The target is a SUKH-4 immunity protein from Pseudonocardiaceae.

Target sequence: MLDRIRDNARATALLANVFDFDLTRQDPVERVHLASGGKLQVAAGDAAGGTFFVCDGGPVLYASSEGTAGIVAEDSTAAVRLVTGLPTWQDVVACAPDVDAMRAAFEASYAELREEEPELDRLRAEVAAELELDEVPVEELLASLSVCLTELSPGFVLLNEDGDEYEPL

Starting nanobody binder, numbered sequentially along its chain: EVQLVESGGGLVQPGGSLRLSCAASGFTFSKYWMSWVRQAPGKGLEWIGHITDEGSTYYNPSLKSLVTISRDNSKNTLYLQMNSLRAEDTATYYCARHRTGGRTALAIWGQGTTVTVSS

Modelled complex:
């Protein structure tokens, strides 16, 4: 998925500018590693100083600039579905694993985002078309995010160079 | 219409200081998190830091000793104080509003303000 994005200038620009998934942001705010010793590879960053890492085995870990982290997707394809289909995903993570609460938070934040970006639905569809990516329902994205945050994340403890643990998202 | 207008850029000597301003209009400024981001020539965007609606600040660790973010909600203005400037701090500086009342996704507004650090 990441190579496909890099080879598509339009998809790269939309993901960076509309969906806050910027492949040109390769520098996390500090050096980090998994407690397991597993490998991390920077995939993208967001404008708030967060970083998406591809872990060994494919899961995508998000690390915030504020010292929180968690698995948000099972692989890079799922990460792109997350950021395009739930562009306000960061506003719903505190409600996990309550999917009904997550849905309510998403509906409120998405309505606000669409006021700021009236073309949002069209731009999401354009990214999906450029990357040959099948879109999935919001309910499936919320359920997947809930599982990643609560069931997968405990296996991916992130540490800084001082050995301090990142807190859960 | 939502507008963010950066100002205060210009030419500054190495070791100098500069204060950038971001004038906000068209929305309830006090409800939103605000960020500073920069782009050096030929490089990607670099996050500088953000300030929450409650006034808490968070910084890129590599820049933390050189920058201070503040806001004045009575003036709808975001500030970036930069000290001990170096040639590597030459960039276009952008302010951005978070798209919700929380952390979610930024849009880059306006054209930015250019800072050139040169001896």
């Amino acid at each position: 998925m990441l190579d496909r994005i890099r080879d598509n200038a339009r998809a790269t620009a939309l993901l960076a500018n509309v969906f806050d998934f910027d492949l040109t942001r390769q520098d996390p705010v500090e050096r980090v590693h998994l407690a397991s010793g597993g490998k991390l590879q920077v995939a993208a960053g967001d404008a708030a100083g967060g970083t998406f890492f591809v872990c060994d085995g494919g899961p995508v870990l998000y690390a915030s600039s504020e010292g929180t982290a968690g698995i948000v997707a099972e692989d890079s394809t799922a990460a792109v579905r997350l950021v395009t289909g739930l562009p306000t995903w960061q506003d719903v993570v505190a409600c996990a694993p309550d999917v009904d609460a997550m849905r309510a938070a998403f509906e409120a934040s998405y309505a606000e985002l669409r006021e700021e970006e009236p073309e949002l639905d069209r731009l999401r569809a354009e990214v999906a078309a450029e990357l040959e990516l099948d879109e999935v329902p919001v309910e499936e994205l919320l359920a997947s995010l809930s599982v990643c945050l609560t069931e997968l994340s405990p296996g991916f403890v992130l540490l800084n160079e001082d050995g301090d643990e990142y807190e859960p998202l | 219409e939502v507008q963010l207008v950066e100002s205060g850029g210009g030419l500054v000597q190495p070791g100098g200081s500069l204060r950038l301003s971001c004038a906000a209009s068209g929305f309830t400024f006090s409800k939103y998190w605000m960020s500073w981001v920069r782009q050096a020539p030929g490089k990607g965007l670099e996050w500088i830091g953000h300030i929450t609606d409650e006034g808490s600040t968070y910084y890129n660790p590599s820049l933390k000793s050189l920058v201070t973010i503040s806001r004045d909600n009575s003036k709808n203005t975001l500030y970036l104080q930069m000290n001990s400037l170096r040639a590597e701090d030459t960039a276009t500086y952008y302010c951005a509003r978070h798209r919700t009342g929380g952390r979610t996704a930024l849009a880059i507004w306006g054209q930015g303000t250019t800072v050139t650090v040169s001896s």

All structures and binding changes here are computed predictions, not laboratory observations.

## Candidate 1

Does A105→H disrupt the binder's association with the target?

Prediction: No, association is essentially unaffected. In the binder's CDR3 loop, A105 only grazes target D20, while the larger histidine rests against target A48. That contact brings no evident benefit, so the starting design remains the incumbent, the best so far.

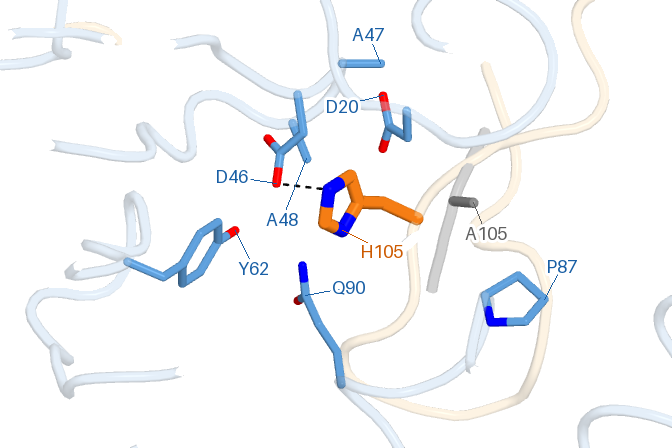
A105→H near target D20 and A48, with the old side chain gray, the new one orange and target residues blue. Dashes in these pictures mark polar contacts in a single prediction; the text goes by what most predictions agree on, which may be fewer bonds.

## Candidate 2

What does H50→V/R103→D do to the binder's affinity?

Prediction: It lowers it sharply. H50 in CDR2 hydrogen-bonds to target E66, and R103 in CDR3 forms a salt bridge with E66 and a hydrogen bond with target Q90. The candidate cannot be placed reliably. Valine's side chain cannot hydrogen-bond and aspartate may repel E66, so either mutation could be responsible.

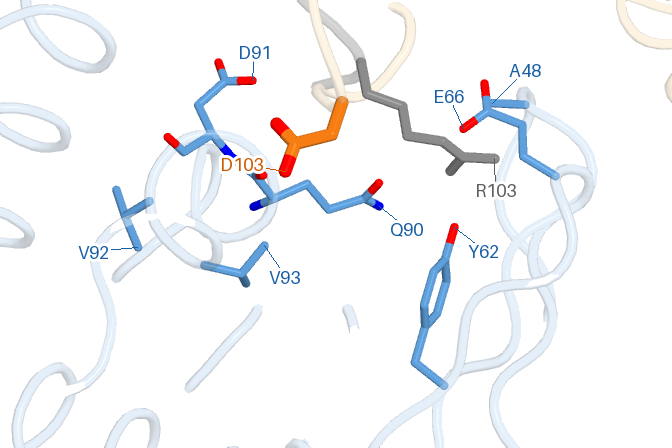
R103→D laid onto the incumbent's pose, near target E66, Q90 and D91.

## Candidate 3

Is G102→E beneficial, detrimental or neutral?

Prediction: Strongly detrimental. G102 in CDR3 lies just within reach of target D91, and the mutant has no dependable pose. Glutamate may bring like charges together, or the loop may need glycine's backbone freedom.

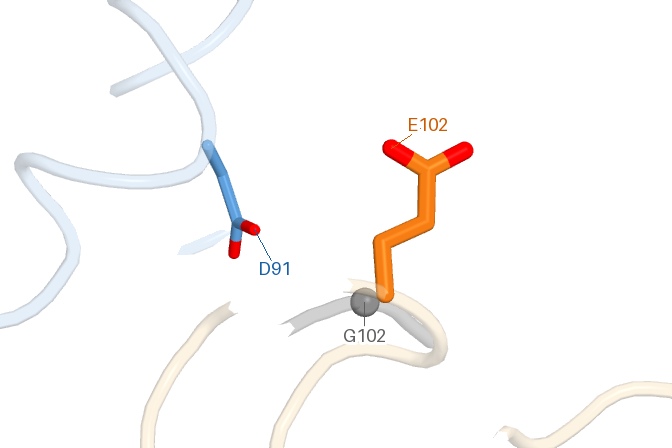
G102→E beside target D91.

## Candidate 4

Does R103→K/T104→V compromise binding?

Prediction: Yes, binding is compromised. Lysine still leans on target Q90 but loses arginine's bonds to Q90 and target E66. Valine lacks the hydroxyl of T104 and gives up both its hydrogen bond to target D91 and its packing against target T88. Hydrogen bonds from binder Y32 to target E112 and binder T100 to D91 also disappear. Similar charge and shape appear insufficient to preserve this polar network.

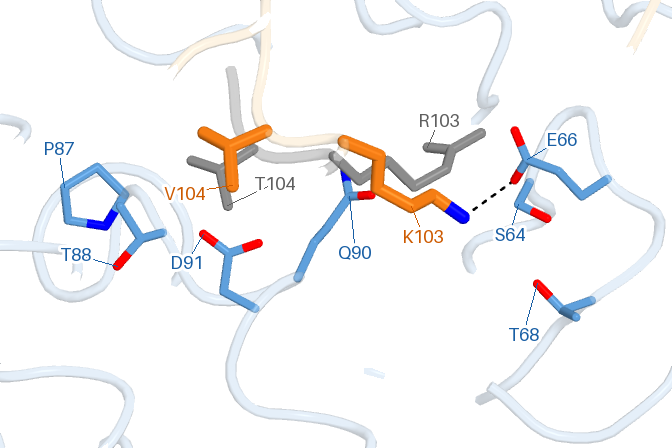
R103→K/T104→V with target E66, T88, Q90 and D91.

## Candidate 5

Does T104→R disrupt association with the target?

Prediction: Yes, association is disrupted. Arginine lies against target Q90, abandoning threonine's contacts with target T88 and D91. Binder R99 picks up T88, but binder T100 loses its hydrogen bond to D91, and binder R103 its salt bridge to target E66. The long side chain probably rearranges the loop.

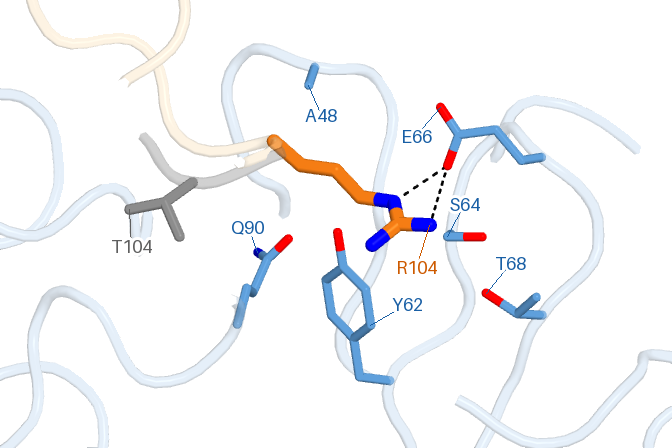
T104→R near target E66 and Q90, with the old binder laid onto the new pose.

## Candidate 6

What does W33→K/R97→H do to affinity?

Prediction: It lowers it. W33 in CDR1 only brushes target E66, whereas R97 in CDR3 forms a salt bridge with E116 on a target helix. The new contacts are uncertain. A shorter, mostly neutral histidine would likely lose that bridge, though removing the tryptophan may also matter.

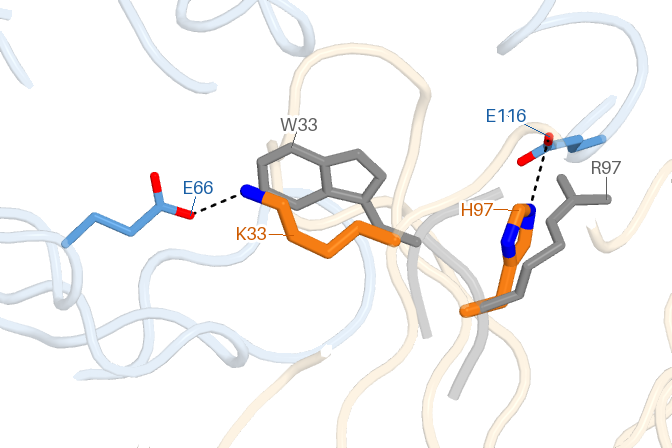
W33→K/R97→H with target E66 and E116.

## Candidate 7

Which label fits H50→R/T104→G: beneficial, detrimental or neutral?

Prediction: Detrimental, by a wide margin. Both original residues make hydrogen bonds, H50 to target E66 and T104 to target D91. With no trustworthy pose, the cause can only be inferred: glycine removes the hydroxyl and the packing against target T88, while arginine may fit poorly in histidine's place.

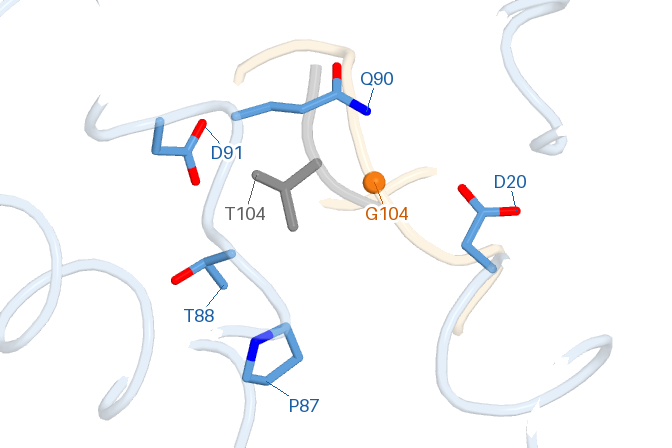
T104→G with target T88, Q90 and D91.

## Candidate 8

Does R99→K/R103→P compromise binding?

Prediction: It doesn't; it strengthens it greatly. K99 in CDR3 keeps the contact with target L113 and adds a hydrogen bond to the backbone of target V18. P103 gives up arginine's bonds to target E66 and Q90 and nestles against target Q90 and D91, while binder T100 gains contact with target T88. Proline may hold the loop in a favorable shape, but neither mutation is tested alone. Both carry forward in the new incumbent.

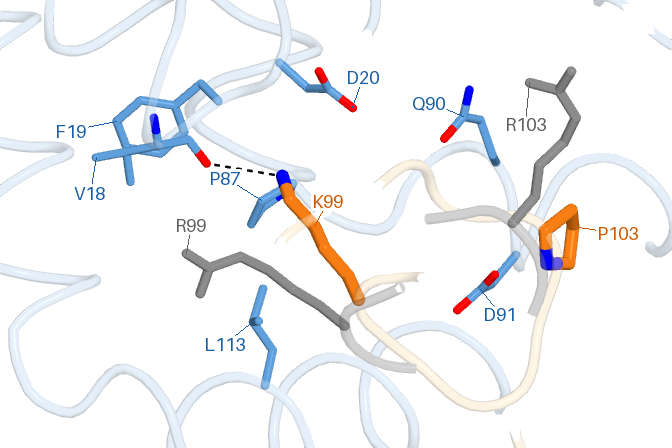
R99→K/R103→P with target V18, Q90, D91 and L113.

## Candidate 9

Does G101→R disrupt the binder's association with the target?

Prediction: No, association is promoted. G101 in CDR3 scarcely reaches target E112. Arginine lies along that helical glutamate and forms a salt bridge with it, which plausibly explains the gain. R101 joins the incumbent.

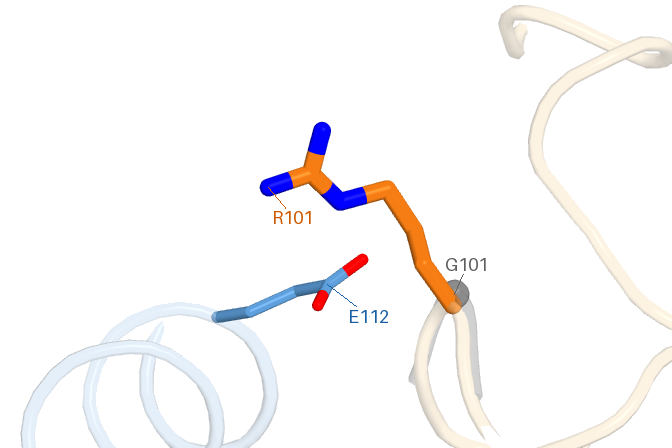
G101→R beside target E112.

## Candidate 10

What does Y58→R/L106→Y do to affinity?

Prediction: It lowers it substantially. Y58 in CDR2 sits against target E66, and L106 in CDR3 against target A47. Both replacements make only glancing contact, despite arginine's complementary charge. The incumbent's links from binder Y32, N60 and K99 to target E112, V29 and D20, respectively, also vanish, suggesting that a poor local fit shifts the wider interface.

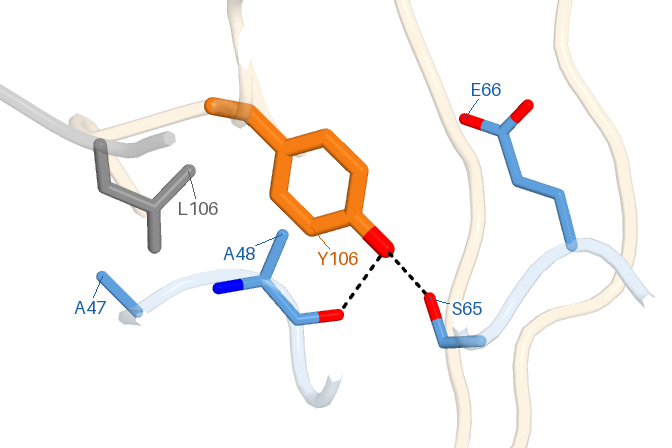
L106→Y near target A47 and A48.

## Candidate 11

Is H50→R/A105→G beneficial, detrimental or neutral?

Prediction: Highly detrimental. R50 trades histidine's hydrogen bond and packing at target E66 for a salt bridge. A105, which in this incumbent presses on target D20 and D46, becomes a glycine with little contact. Binder Y58, R101 and T104 gain hydrogen bonds, but framework residues W47 and P61 lose target V29 and E30, respectively, and binder K99 loses its salt bridge to D20. The losses apparently outweigh the new bonds.

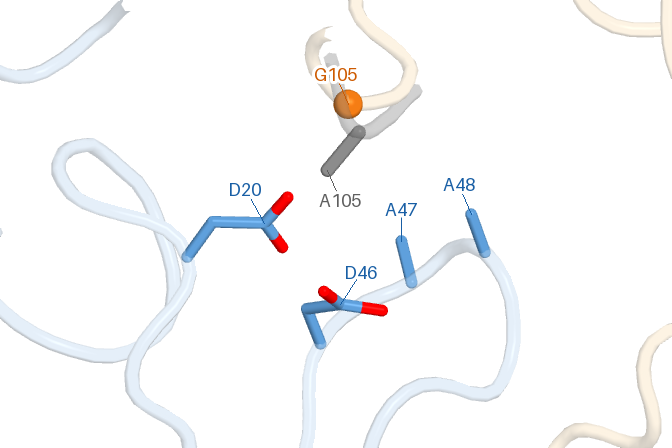
A105→G with target D20, D46, A47 and A48.

## Candidate 12

Does A105→G alone compromise binding?

Prediction: Yes, binding is compromised. Without the methyl group, packing against target D20 and D46 fades, and the bridge from binder K99 to D20 breaks again. The decline is smaller than in candidate 11, implying that H50→R adds harm of its own there.

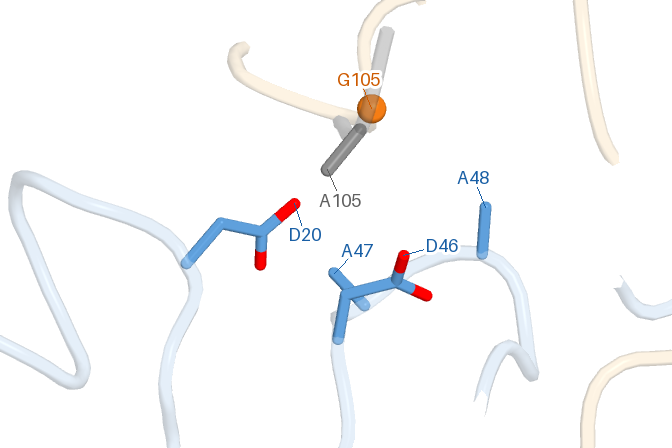
A105→G near target D20 and D46.

## Candidate 13

Does R101→E/P103→Y disrupt association?

Prediction: Yes, severely. R101 pairs with target E112, and P103 fits against target Q90 and D91. No reliable pose emerges for their replacements. Glutamate would likely repel E112, and tyrosine adds bulk while removing proline's backbone constraint.

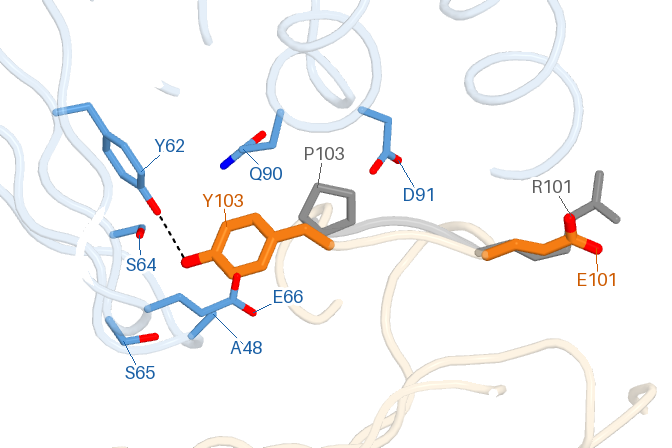
R101→E/P103→Y with target E66, Q90 and D91.

## Candidate 14

What does T100→N/L106→I do to affinity?

Prediction: It lowers it steeply. T100 hydrogen-bonds to target D91 and touches target T88, while L106 covers target A47. Both mutations look conservative but change where the side chain branches, which may spoil a close fit. The pose is too uncertain to tell which matters.

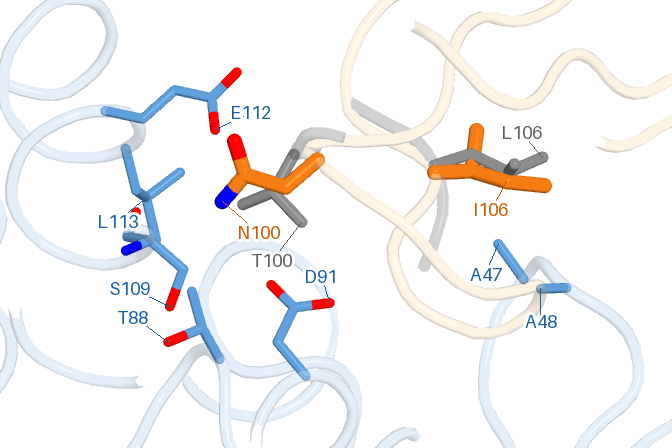
T100→N/L106→I laid onto the incumbent's pose, with target A47, T88 and D91.

## Candidate 15

Which label fits A105→G/A107→G: beneficial, detrimental or neutral?

Prediction: Beneficial. G105 swaps alanine's packing on target D20 and D46 for a faint touch of D20, and CDR3 position 107 has no stable target contact before or after. The contacts do not explain the gain. Since A105→G alone does worse, G107 seems to make the difference in this pairing, perhaps by letting the loop relax. Both mutations enter the incumbent.

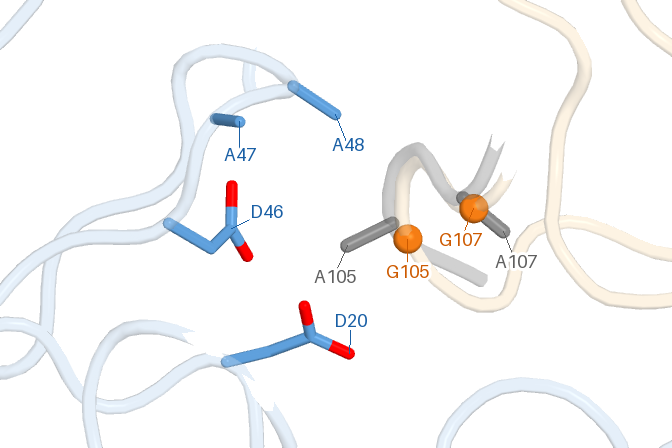
A105→G/A107→G with target D20, D46, A47 and A48.

## Candidate 16

Does P103→V compromise binding?

Prediction: Yes, badly. Valine stays against target Q90 and replaces proline's packing on target D91 with a hydrogen bond from its own backbone, while binder Y32 loses its hydrogen bond to target E112. This single mutation suggests that the shape or rigidity of the proline ring is worth more than the added bond.

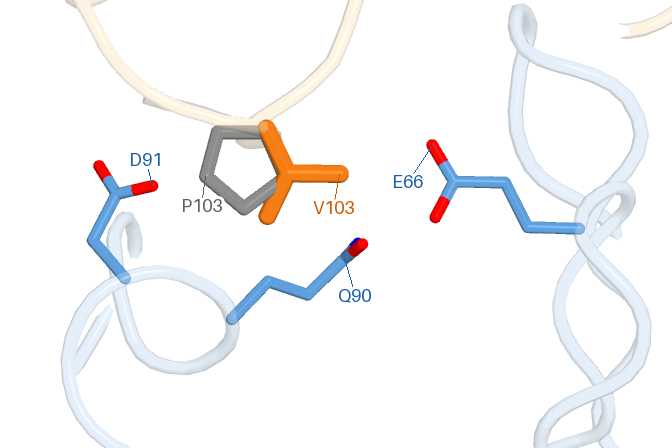
P103→V with target E66, Q90 and D91.

## Candidate 17

Does H50→R/Y58→F disrupt association with the target?

Prediction: Yes, association is heavily disrupted. F58 preserves tyrosine's packing on target E66, and R50 again replaces histidine's contacts there with a salt bridge. Binder T100 and T104 gain contacts with target S109 and T88, but binder W33, W47 and P61 lose theirs with target E66, V29 and E30, respectively. The resemblance to candidate 11 points toward arginine, although Y58→F may contribute.

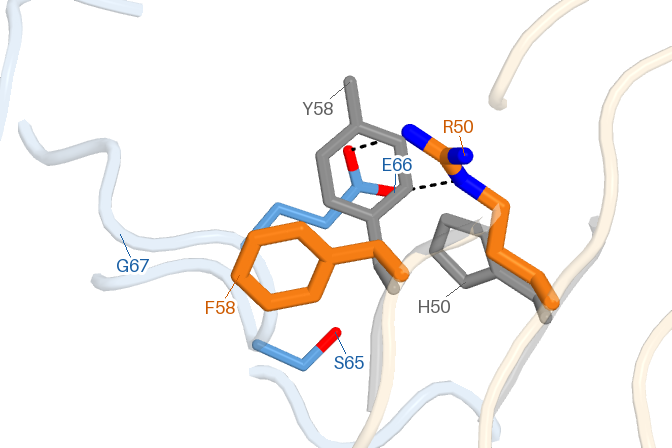
H50→R/Y58→F with target S65, E66 and G67.

## What the predictions favor

Candidate 15 is the overall best. It carries R99→K/G101→R/R103→P/A105→G/A107→G and is predicted to bind far better than the start, with a confidently modelled interface.

Final sequence: EVQLVESGGGLVQPGGSLRLSCAASGFTFSKYWMSWVRQAPGKGLEWIGHITDEGSTYYNPSLKSLVTISRDNSKNTLYLQMNSLRAEDTATYYCARHKTRGPTGLGIWGQGTTVTVSS

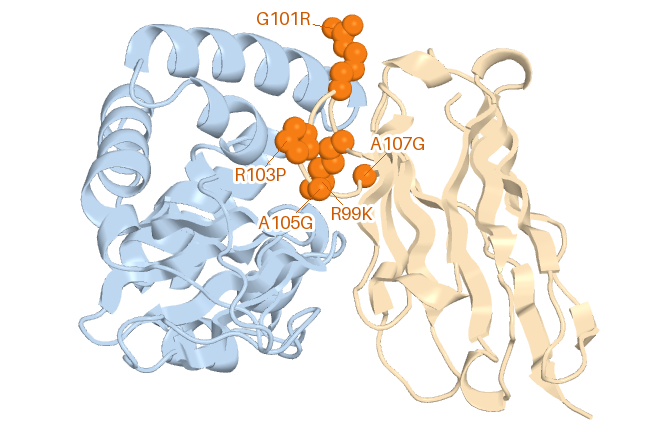
The final complex, with the target pale blue, the binder pale orange and side chains that differ from the start as orange spheres.

The predictions favor a CDR3 that meets this acidic target with well-placed positive charges: binder R97, K99 and R101 pair with target E116, D20 and E112, respectively. Around target T88, Q90 and D91 they favor compact binder residues, with threonines at 100 and 104 for hydrogen bonds, glycine at 102 and proline at 103. Glycine at 105 is favored only alongside glycine at 107.

Rings and nonpolar side chains complete the modelled interface. Binder H50, Y58 and W33 surround target E66, and binder Y32 hydrogen-bonds to target E112. Binder L106 covers target A47 and A48, while framework W47 and P61 meet the target loop around V29.

The predictions argue against acidic residues at binder positions 101 to 103, most directly at 102. They also discourage adding positive charge indiscriminately: every candidate with arginine at 50, 58 or 104 fares worse, even when a new salt bridge forms.